# Designing a minibinder against dTDP-4-dehydrorhamnose 3,5-epimerase

The target was a bacterial dTDP-4-dehydrorhamnose 3,5-epimerase.

Target sequence: MDPIFFESNSSSDERGTVSFTNDLNLQKAIRTYKVENSQLKTVRAWHGHKVEEKWVNVEQGEFLVCVVKVDDFTSPSKDSEIQTYKMSPKDGFLYIPPNFANGAMNLTEDNAIRYYSSSTLEESLNDDFRFESDYWDPWSQHSPNFYE

Starting minibinder: MGRRRRRARLVDRYEEENDKLRLVLRVYRARPDRNSGEVVYILEVELYNKKGQLLRSITFIQVLRESSDPEELKRIVRRVLSSAKKQLRRRFQ

Backbone model:
């Protein structure tokens, strides 16, 4: 199973805007949590799961959200491809299936990113495989122009 | 100290379309790291509608050794295109 991006759309009138992601199915989601970073370009990575599925949405600002398929949870390949998604509040949701490591970095000072999870907190803590944030390093190299 | 200058150069391009959408892959190669011999490839996949508006992009980052077989990059490009179509399938397929 590969990650899937579910696009959001919106409708506006004189009262304001309704944003929706009608293709998204959250029936498996049983837990949610929000992360707000205190400093620009704070990296929280890498979190791998064998069972837990996640749905990720940026509520404020902009984040680089990254995923890497984990071939071996004991010693993952360092040359695995890194998939990167720049996400803002109006973009949508990234579905992250099992057997992927995930991470995120805020690109703006004001920031909020929300995760939905298919696992209880206890299940998630028992399914938490962590790797150093520079094990795969998209954080400094996510764009062809990132050092101009 | 200032940032090291790292400009990735466009080295390949692939395009595919159906009756509603156009998918473009651009392959960029960063300058090799002299110490490690590693080369970063940035594979930027963009999805456009028929009006030419960018709808979505996904960027893949792959590290290879400078000494890698040239066919390895071709295999990676094929893998990235396949992966991107799966991840954009709600729009492309």
């Amino acid at each position: 199973m590969d990650p899937i991006f579910f696009e959001s759309n919106s409708s506006s009138d004189e009262r304001g805007t309704v944003s929706f992601t009608n293709d998204l199915n959250l029936q498996k989601a049983i837990r949610t949590y929000k992360v707000e970073n205190s400093q620009l370009k704070t990296v929280r990575a890498w979190h791998g799961h064998k069972v837990e599925e996640k749905w990720v949405n940026v509520e404020q600002g902009e984040f680089l959200v990254c995923v890497v398929k984990v071939d071996d949870f004991t010693s993952p390949s360092k040359d695995s491809e890194i998939q990167t998604y720049k996400m803002s509040p109006k973009d949508g949701f990234l579905y992250i299936p099992p057997n992927f490591a995930n991470g995120a970095m805020n690109l703006t000072e004001d920031n909020a990113i929300r995760y939905y999870s298919s696992s209880t907190l206890e299940e998630s803590l028992n399914d938490d495989f962590r790797f150093e944030s520079d094990y795969w390093d998209p954080w400094s190299q996510h764009s062809p122009n990132f050092y101009e | 100290m200032g940032r090291r200058r790292r400009r990735a150069r466009l080295v390949d391009r692939y395009e595919e379309e159906n009756d509603k959408l156009r998918l473009v892959l651009r392959v960029y190669r960063a300058r090799p790291d002299r110490n490690s011999g590693e080369v970063v490839y940035i594979l930027e996949v963009e999805l456009y509608n028929k009006k030419g508006q960018l709808l979505r992009s996904i960027t893949f980052i792959q590290v290879l050794r400078e000494s890698s077989d040239p066919e390895e990059l071709k295999r990676i490009v094929r893998r990235v295109l396949s992966s991107a179509k799966k991840q954009l399938r709600r729009r492309f397929q």

Every structure and every effect on binding described here was predicted by computer, not measured.

## The binder's N-terminal loop and its partners

The first step combined R3H and I58L. The binder's R3, in the N-terminal loop, had rested against target Y147, and I58, in the fourth strand, against target Y85. The modelled interaction got much weaker. L58 still reached Y85, but H3 found no lasting partner, and the salt bridges from binder R56 and R90 to target E7 and D23 disappeared. Either mutation could have been responsible.

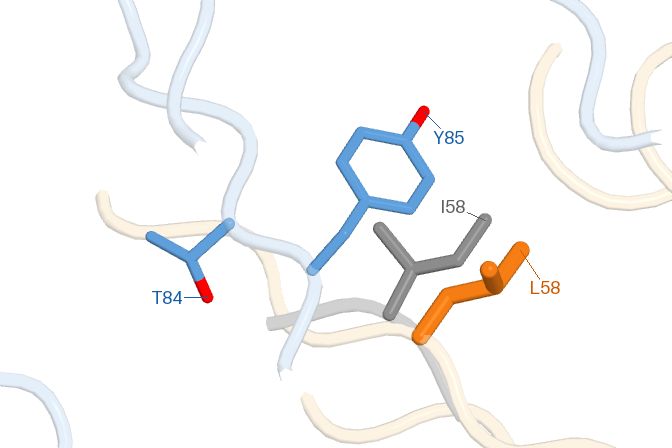
I58L beside target T84 and Y85, with the old side chain in gray, the new one in orange and target residues in blue. Dashes in these pictures mark polar contacts in a single prediction; the discussion ignores those that don't recur across predictions.

Next came A8I, at a loop alanine that had touched target P144 and shared a backbone hydrogen bond with it. This was expected to hurt binding badly. I8 contacted P144 and F146, but the hydrogen bond was gone and binder I42 lost F146. The branched side chain may have crowded a spot that needed a close backbone approach.

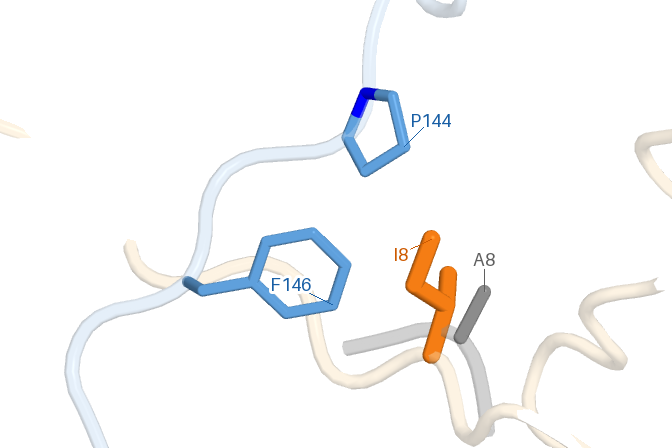
A8I with target P144 and F146.

Step 3 paired R3S with K86R. R3 had lain against target Y147, while K86, in the helix, had formed a salt bridge with target D2. The modelled interaction got stronger, and this became the parent sequence, the best so far and the base for further mutations. The binder shifted: S3 only grazed the target, R86 kept the bridge and also packed against D2, and binder R6 hydrogen-bonded to the backbone of target Q141, N145 and Y147. A smaller residue may have let the loop settle, or arginine may have suited D2 better; neither was tested alone.

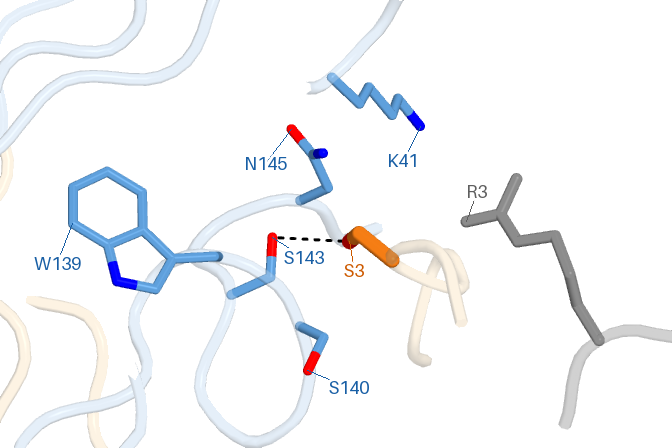
R3S near target K41, W139, S143 and N145, with the old binder laid onto the new pose.

## The helix and nearby loops

R91Y replaced an arginine in the loop after the helix, which at this point touched target E7 and formed a salt bridge with target D23. The predicted interaction weakened. Y91 packed against E7 and hydrogen-bonded to it, but a neutral ring could not replace the charge pairing with D23, which plausibly explained the loss.

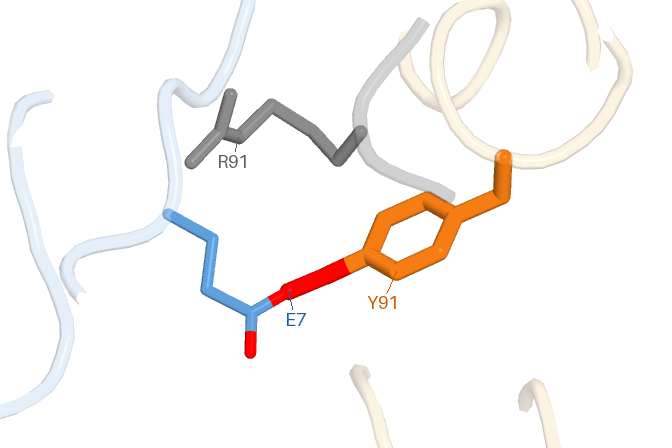
R91Y and target E7, with the old binder laid onto the new pose.

Step 5 introduced I61V and Q87N. In the fourth strand, I61 had paired its backbone with target I82 and nestled among I82, T84, P138 and P144. Helix residue Q87 had touched target D2 and P3 and hydrogen-bonded to Q83 and Y85. Together the mutations were expected to hurt a great deal. N87 hydrogen-bonded to Y85 and the backbone of P3 and F5, whereas V61 retained only I82. Valine, a carbon shorter, may have underfilled this largely nonpolar site, though it was not tested alone.

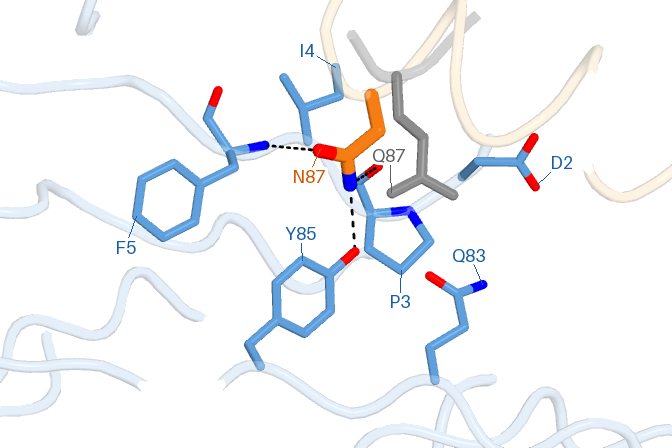
Q87N among target D2, P3, I4, F5, Q83 and Y85.

Q87T then changed the same glutamine, with its links to target D2, P3, Q83 and Y85, on its own. It was expected to help and joined the parent sequence. T87 packed against target P3, I4 and Y85 and hydrogen-bonded to the backbone of P3 and F5. Binder R56 also reached target D91, although R6 gave up the bonds it had gained in step 3. A compact residue probably let the helix end sit close to the target's N-terminal strand. Asparagine had made similar contacts, which added to the suspicion of I61V in step 5.

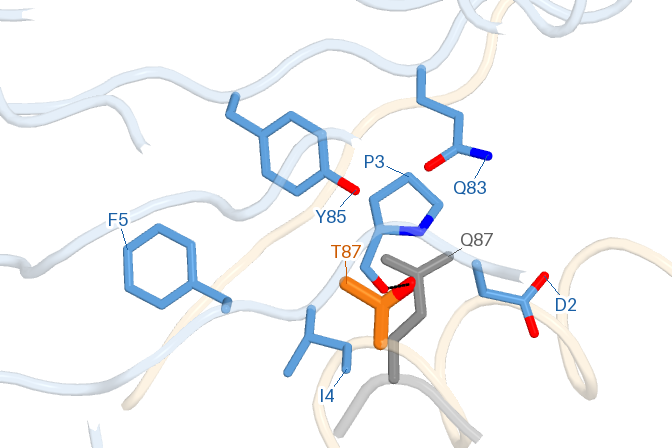
Q87T among target D2, P3, I4, F5, Q83 and Y85.

Step 7 tried A30L and R89Y, both in loops. A30 had made no steady contact, and R89 had leaned on target I4. The modelled interaction got far weaker. The binder could no longer be placed with confidence, so there were no reliable contacts from which to infer a cause.

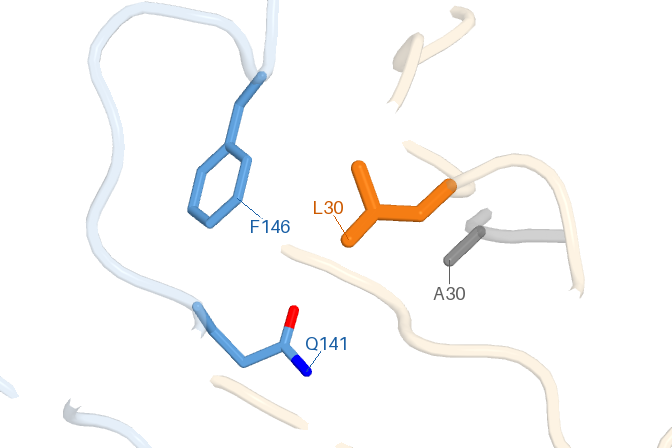
A30L near target Q141 and F146.

## The strands and the loop after the helix

V39A trimmed a third-strand residue that had no regular partner on the target. Predicted binding was essentially unchanged, and the parent sequence stayed. A39 likewise made no steady contact, consistent with a position outside the interface.

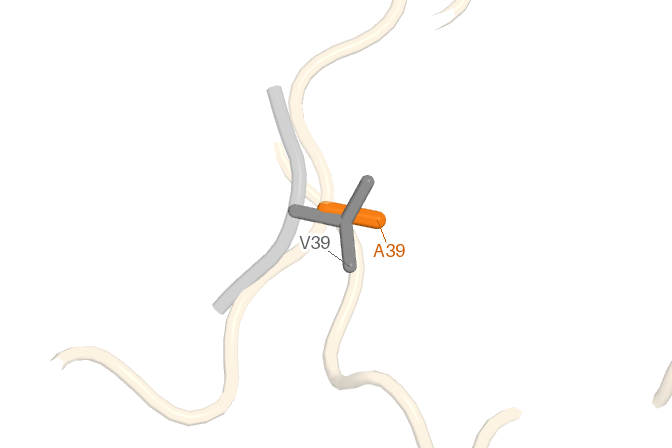
V39A, with no target residue close enough to draw.

Step 9 brought Q62K and R90Q. Fourth-strand Q62 had hydrogen-bonded to the backbone of target D79, while loop residue R90 had touched target F6 and formed a salt bridge with D23. The modelled interaction strengthened, and both mutations were carried forward. K62 kept the hydrogen bond and packed against D79 and E81, an acidic patch that should suit lysine. Q90 let go of the target, but binder R89 took over F6 and D23, while R91 lost E7. The added charge at 62 and the rearranged loop could each have contributed.

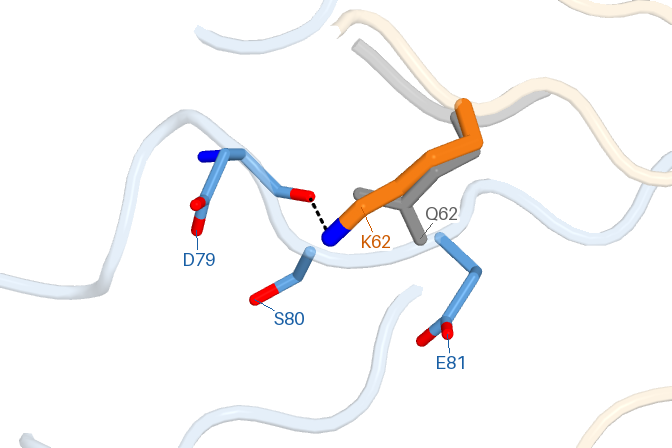
Q62K beside target D79, S80 and E81.

Q90Y put an aromatic ring in place of that glutamine, which had no lasting target contact. This was expected to hurt. Y90 found no partner either, and binder R56 lost its hold on target D91. The cost seemed indirect, and the contacts did not show how it arose.

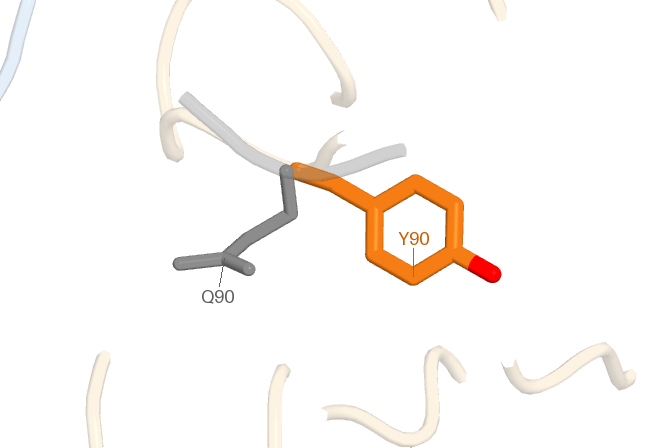
Q90Y, with no target residue within drawing range.

Step 11 combined V11I and R56K. First-strand V11 had no steady contact. Fourth-strand R56 had packed against target F5 and D91, formed salt bridges with E7 and D91, and hydrogen-bonded to the D91 backbone. The modelled interaction got much weaker. I11 stayed off the target, and K56 kept only F5. Lysine has the same charge but lacks arginine's broad guanidinium group, so it probably could not span both acids. An effect of V11I remained possible.

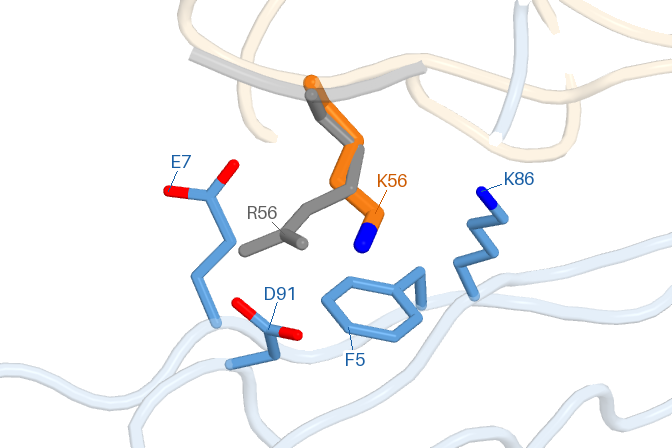
R56K with target F5, E7, K86 and D91.

S57H altered the next residue along the strand, a serine with no consistent target contact. Predicted binding fell sharply. H57 gained no partner, binder R56 lost its hydrogen bond to the target D91 backbone, and binder R89 lost target F6 and D23. The larger side chain may have disturbed the binder's own packing, though the contacts left the size of the drop unexplained.

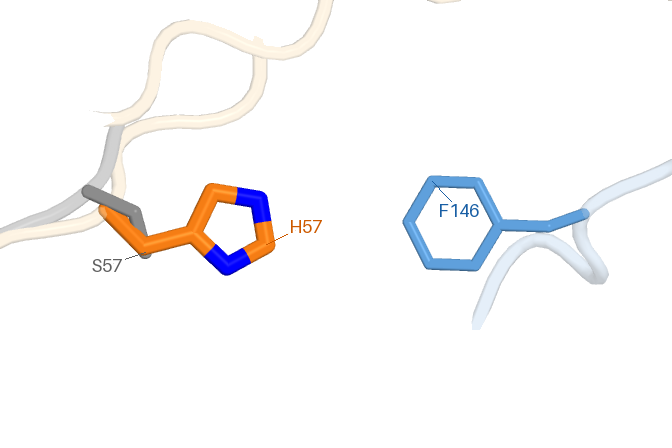
S57H near target F146.

Step 13 repeated R91Y in the current parent sequence, where R91 no longer held the target steadily. The modelled interaction stayed about the same, and the mutation was not kept. Y91 again packed against and hydrogen-bonded to target E7, while binder R89 lost F6 and D23. Unlike in step 4, R91 had no salt bridge to give up, which may explain the different result.

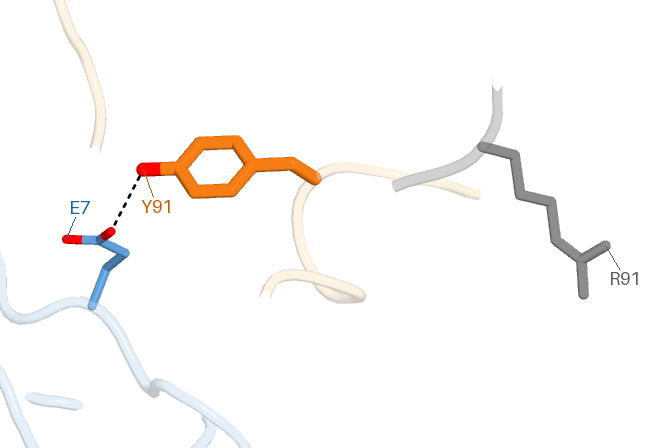
R91Y beside target E7, with the old binder overlaid on the new pose.

## The sheet and the acidic residues facing it

E38R and V63R came together in step 14. Third-strand E38 had only brushed target Q141 and H142, and fourth-strand V63 had packed against H142. The pair was expected neither to help nor to hurt, and was left behind. Both arginines formed salt bridges with target D79, but V63's contact with H142 vanished, binder I61 lost P144, and R89 lost F6 and D23. The gains and losses may have cancelled.

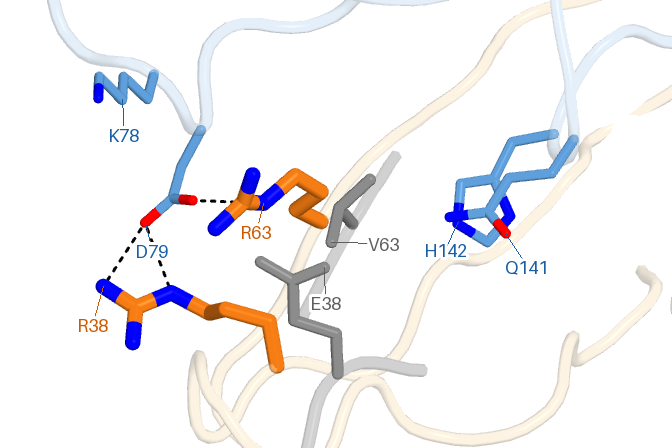
V63R and E38R with target K78, D79, Q141 and H142.

Y41F removed the hydroxyl from a third-strand tyrosine that had no stable target contact. Predicted binding held level, so the parent sequence was retained. F41 also stayed off the target, suggesting that the hydroxyl mattered little.

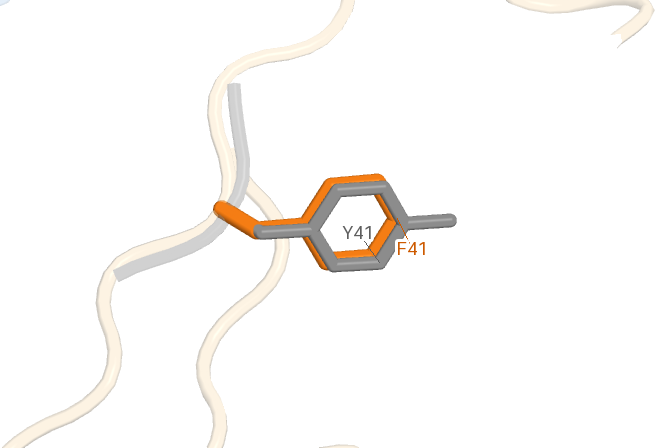
Y41F, with no target residue near enough to show.

Step 16 combined E38R, at the glutamate skimming target Q141 and H142, with R56K, at the arginine holding target F5, E7 and D91. These were expected to hurt severely. R38 made no steady contact, K56 again kept only F5, and binder R89 lost target I4, F6 and D23. The resemblance to step 11 pointed toward the lysine.

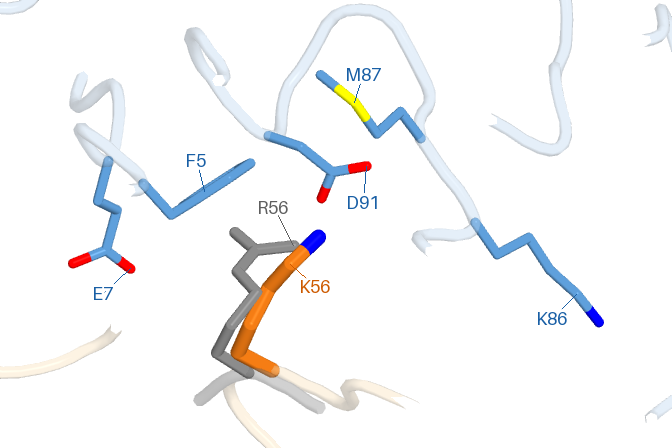
R56K among target F5, E7, K86, M87 and D91.

In step 17, R56K was paired with V63R, replacing the residues that had held target F5, E7 and D91, and target H142, respectively. The modelled interaction got weaker. R63 merely grazed target D79, while K56 kept F5 and the D91 salt bridge but lost E7. That surviving bridge may have made the drop smaller than in steps 11 and 16. R56K was never tested alone, but every design containing it fell short.

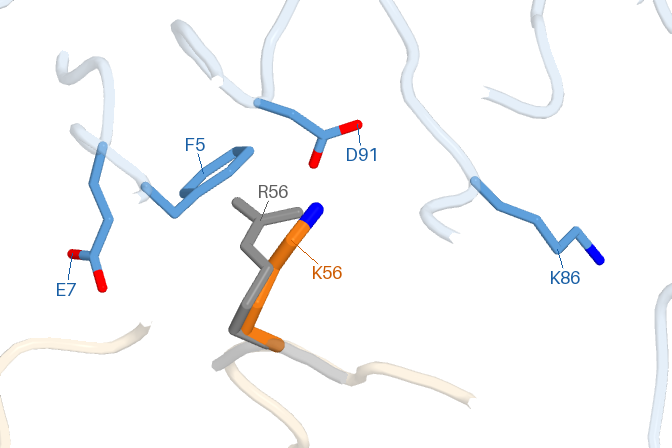
R56K beside target F5, E7, K86 and D91.

K62R exchanged the lysine that had packed against target D79 and E81 and hydrogen-bonded to the D79 backbone. There was no appreciable change in predicted binding, and the lysine stayed. R62 preserved the hydrogen bond and the E81 contact, so either basic residue seemed to fit.

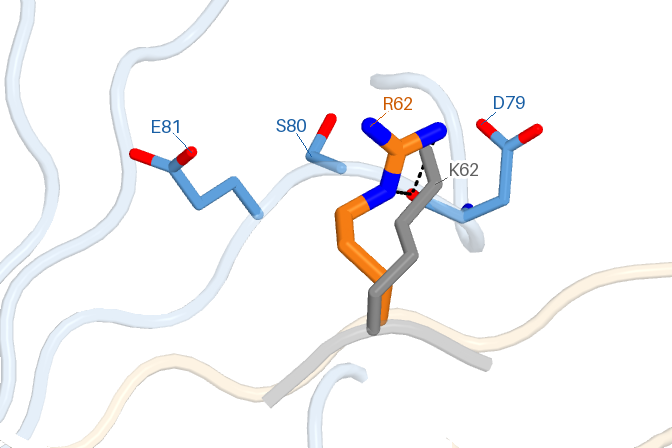
K62R beside target D79, S80 and E81.

## What the predictions favored

The best design was the parent sequence from step 9, carrying R3S, Q62K, K86R, Q87T and R90Q. Its modelled interaction was far stronger than the starting design's, and its interface was confidently predicted.

Final sequence: MGSRRRRARLVDRYEEENDKLRLVLRVYRARPDRNSGEVVYILEVELYNKKGQLLRSITFIKVLRESSDPEELKRIVRRVLSSAKRTLRQRFQ

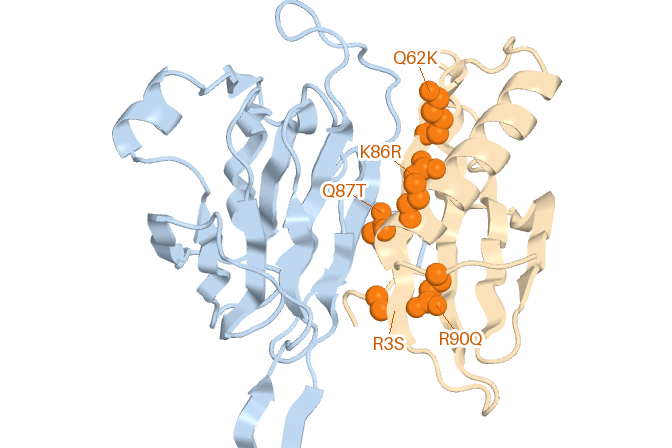
The whole final complex, with the target in pale blue, the binder in pale orange and side chains that differ from the start as orange spheres.

The predictions favored a binder strand paired with the target's, through the backbones of binder T59 and I61 and target T84 and I82. Nonpolar side chains surrounded this pairing: binder I58 lay on target Y85, I61 reached P138, H142 and P144, and V40, I42 and V63 met the target's C-terminal stretch. At binder position 87, compact threonine was preferred to glutamine against target P3, I4, F5 and Y85, the only gain traced to a single mutation.

Around that core, the predictions favored positive side chains facing target acids: arginine at binder 56 for E7 and D91, lysine or arginine at 62 near D79 and E81, and the arginines at 86 for D2 and 89 for D23. Extra salt bridges to D79 brought no net predicted gain.

The predictions argued against isoleucine at binder position 8 and, from paired mutations only, against lysine at 56 and valine at 61. They also disfavored histidine at 57 and tyrosine at 90, even though neither position steadily touched the target.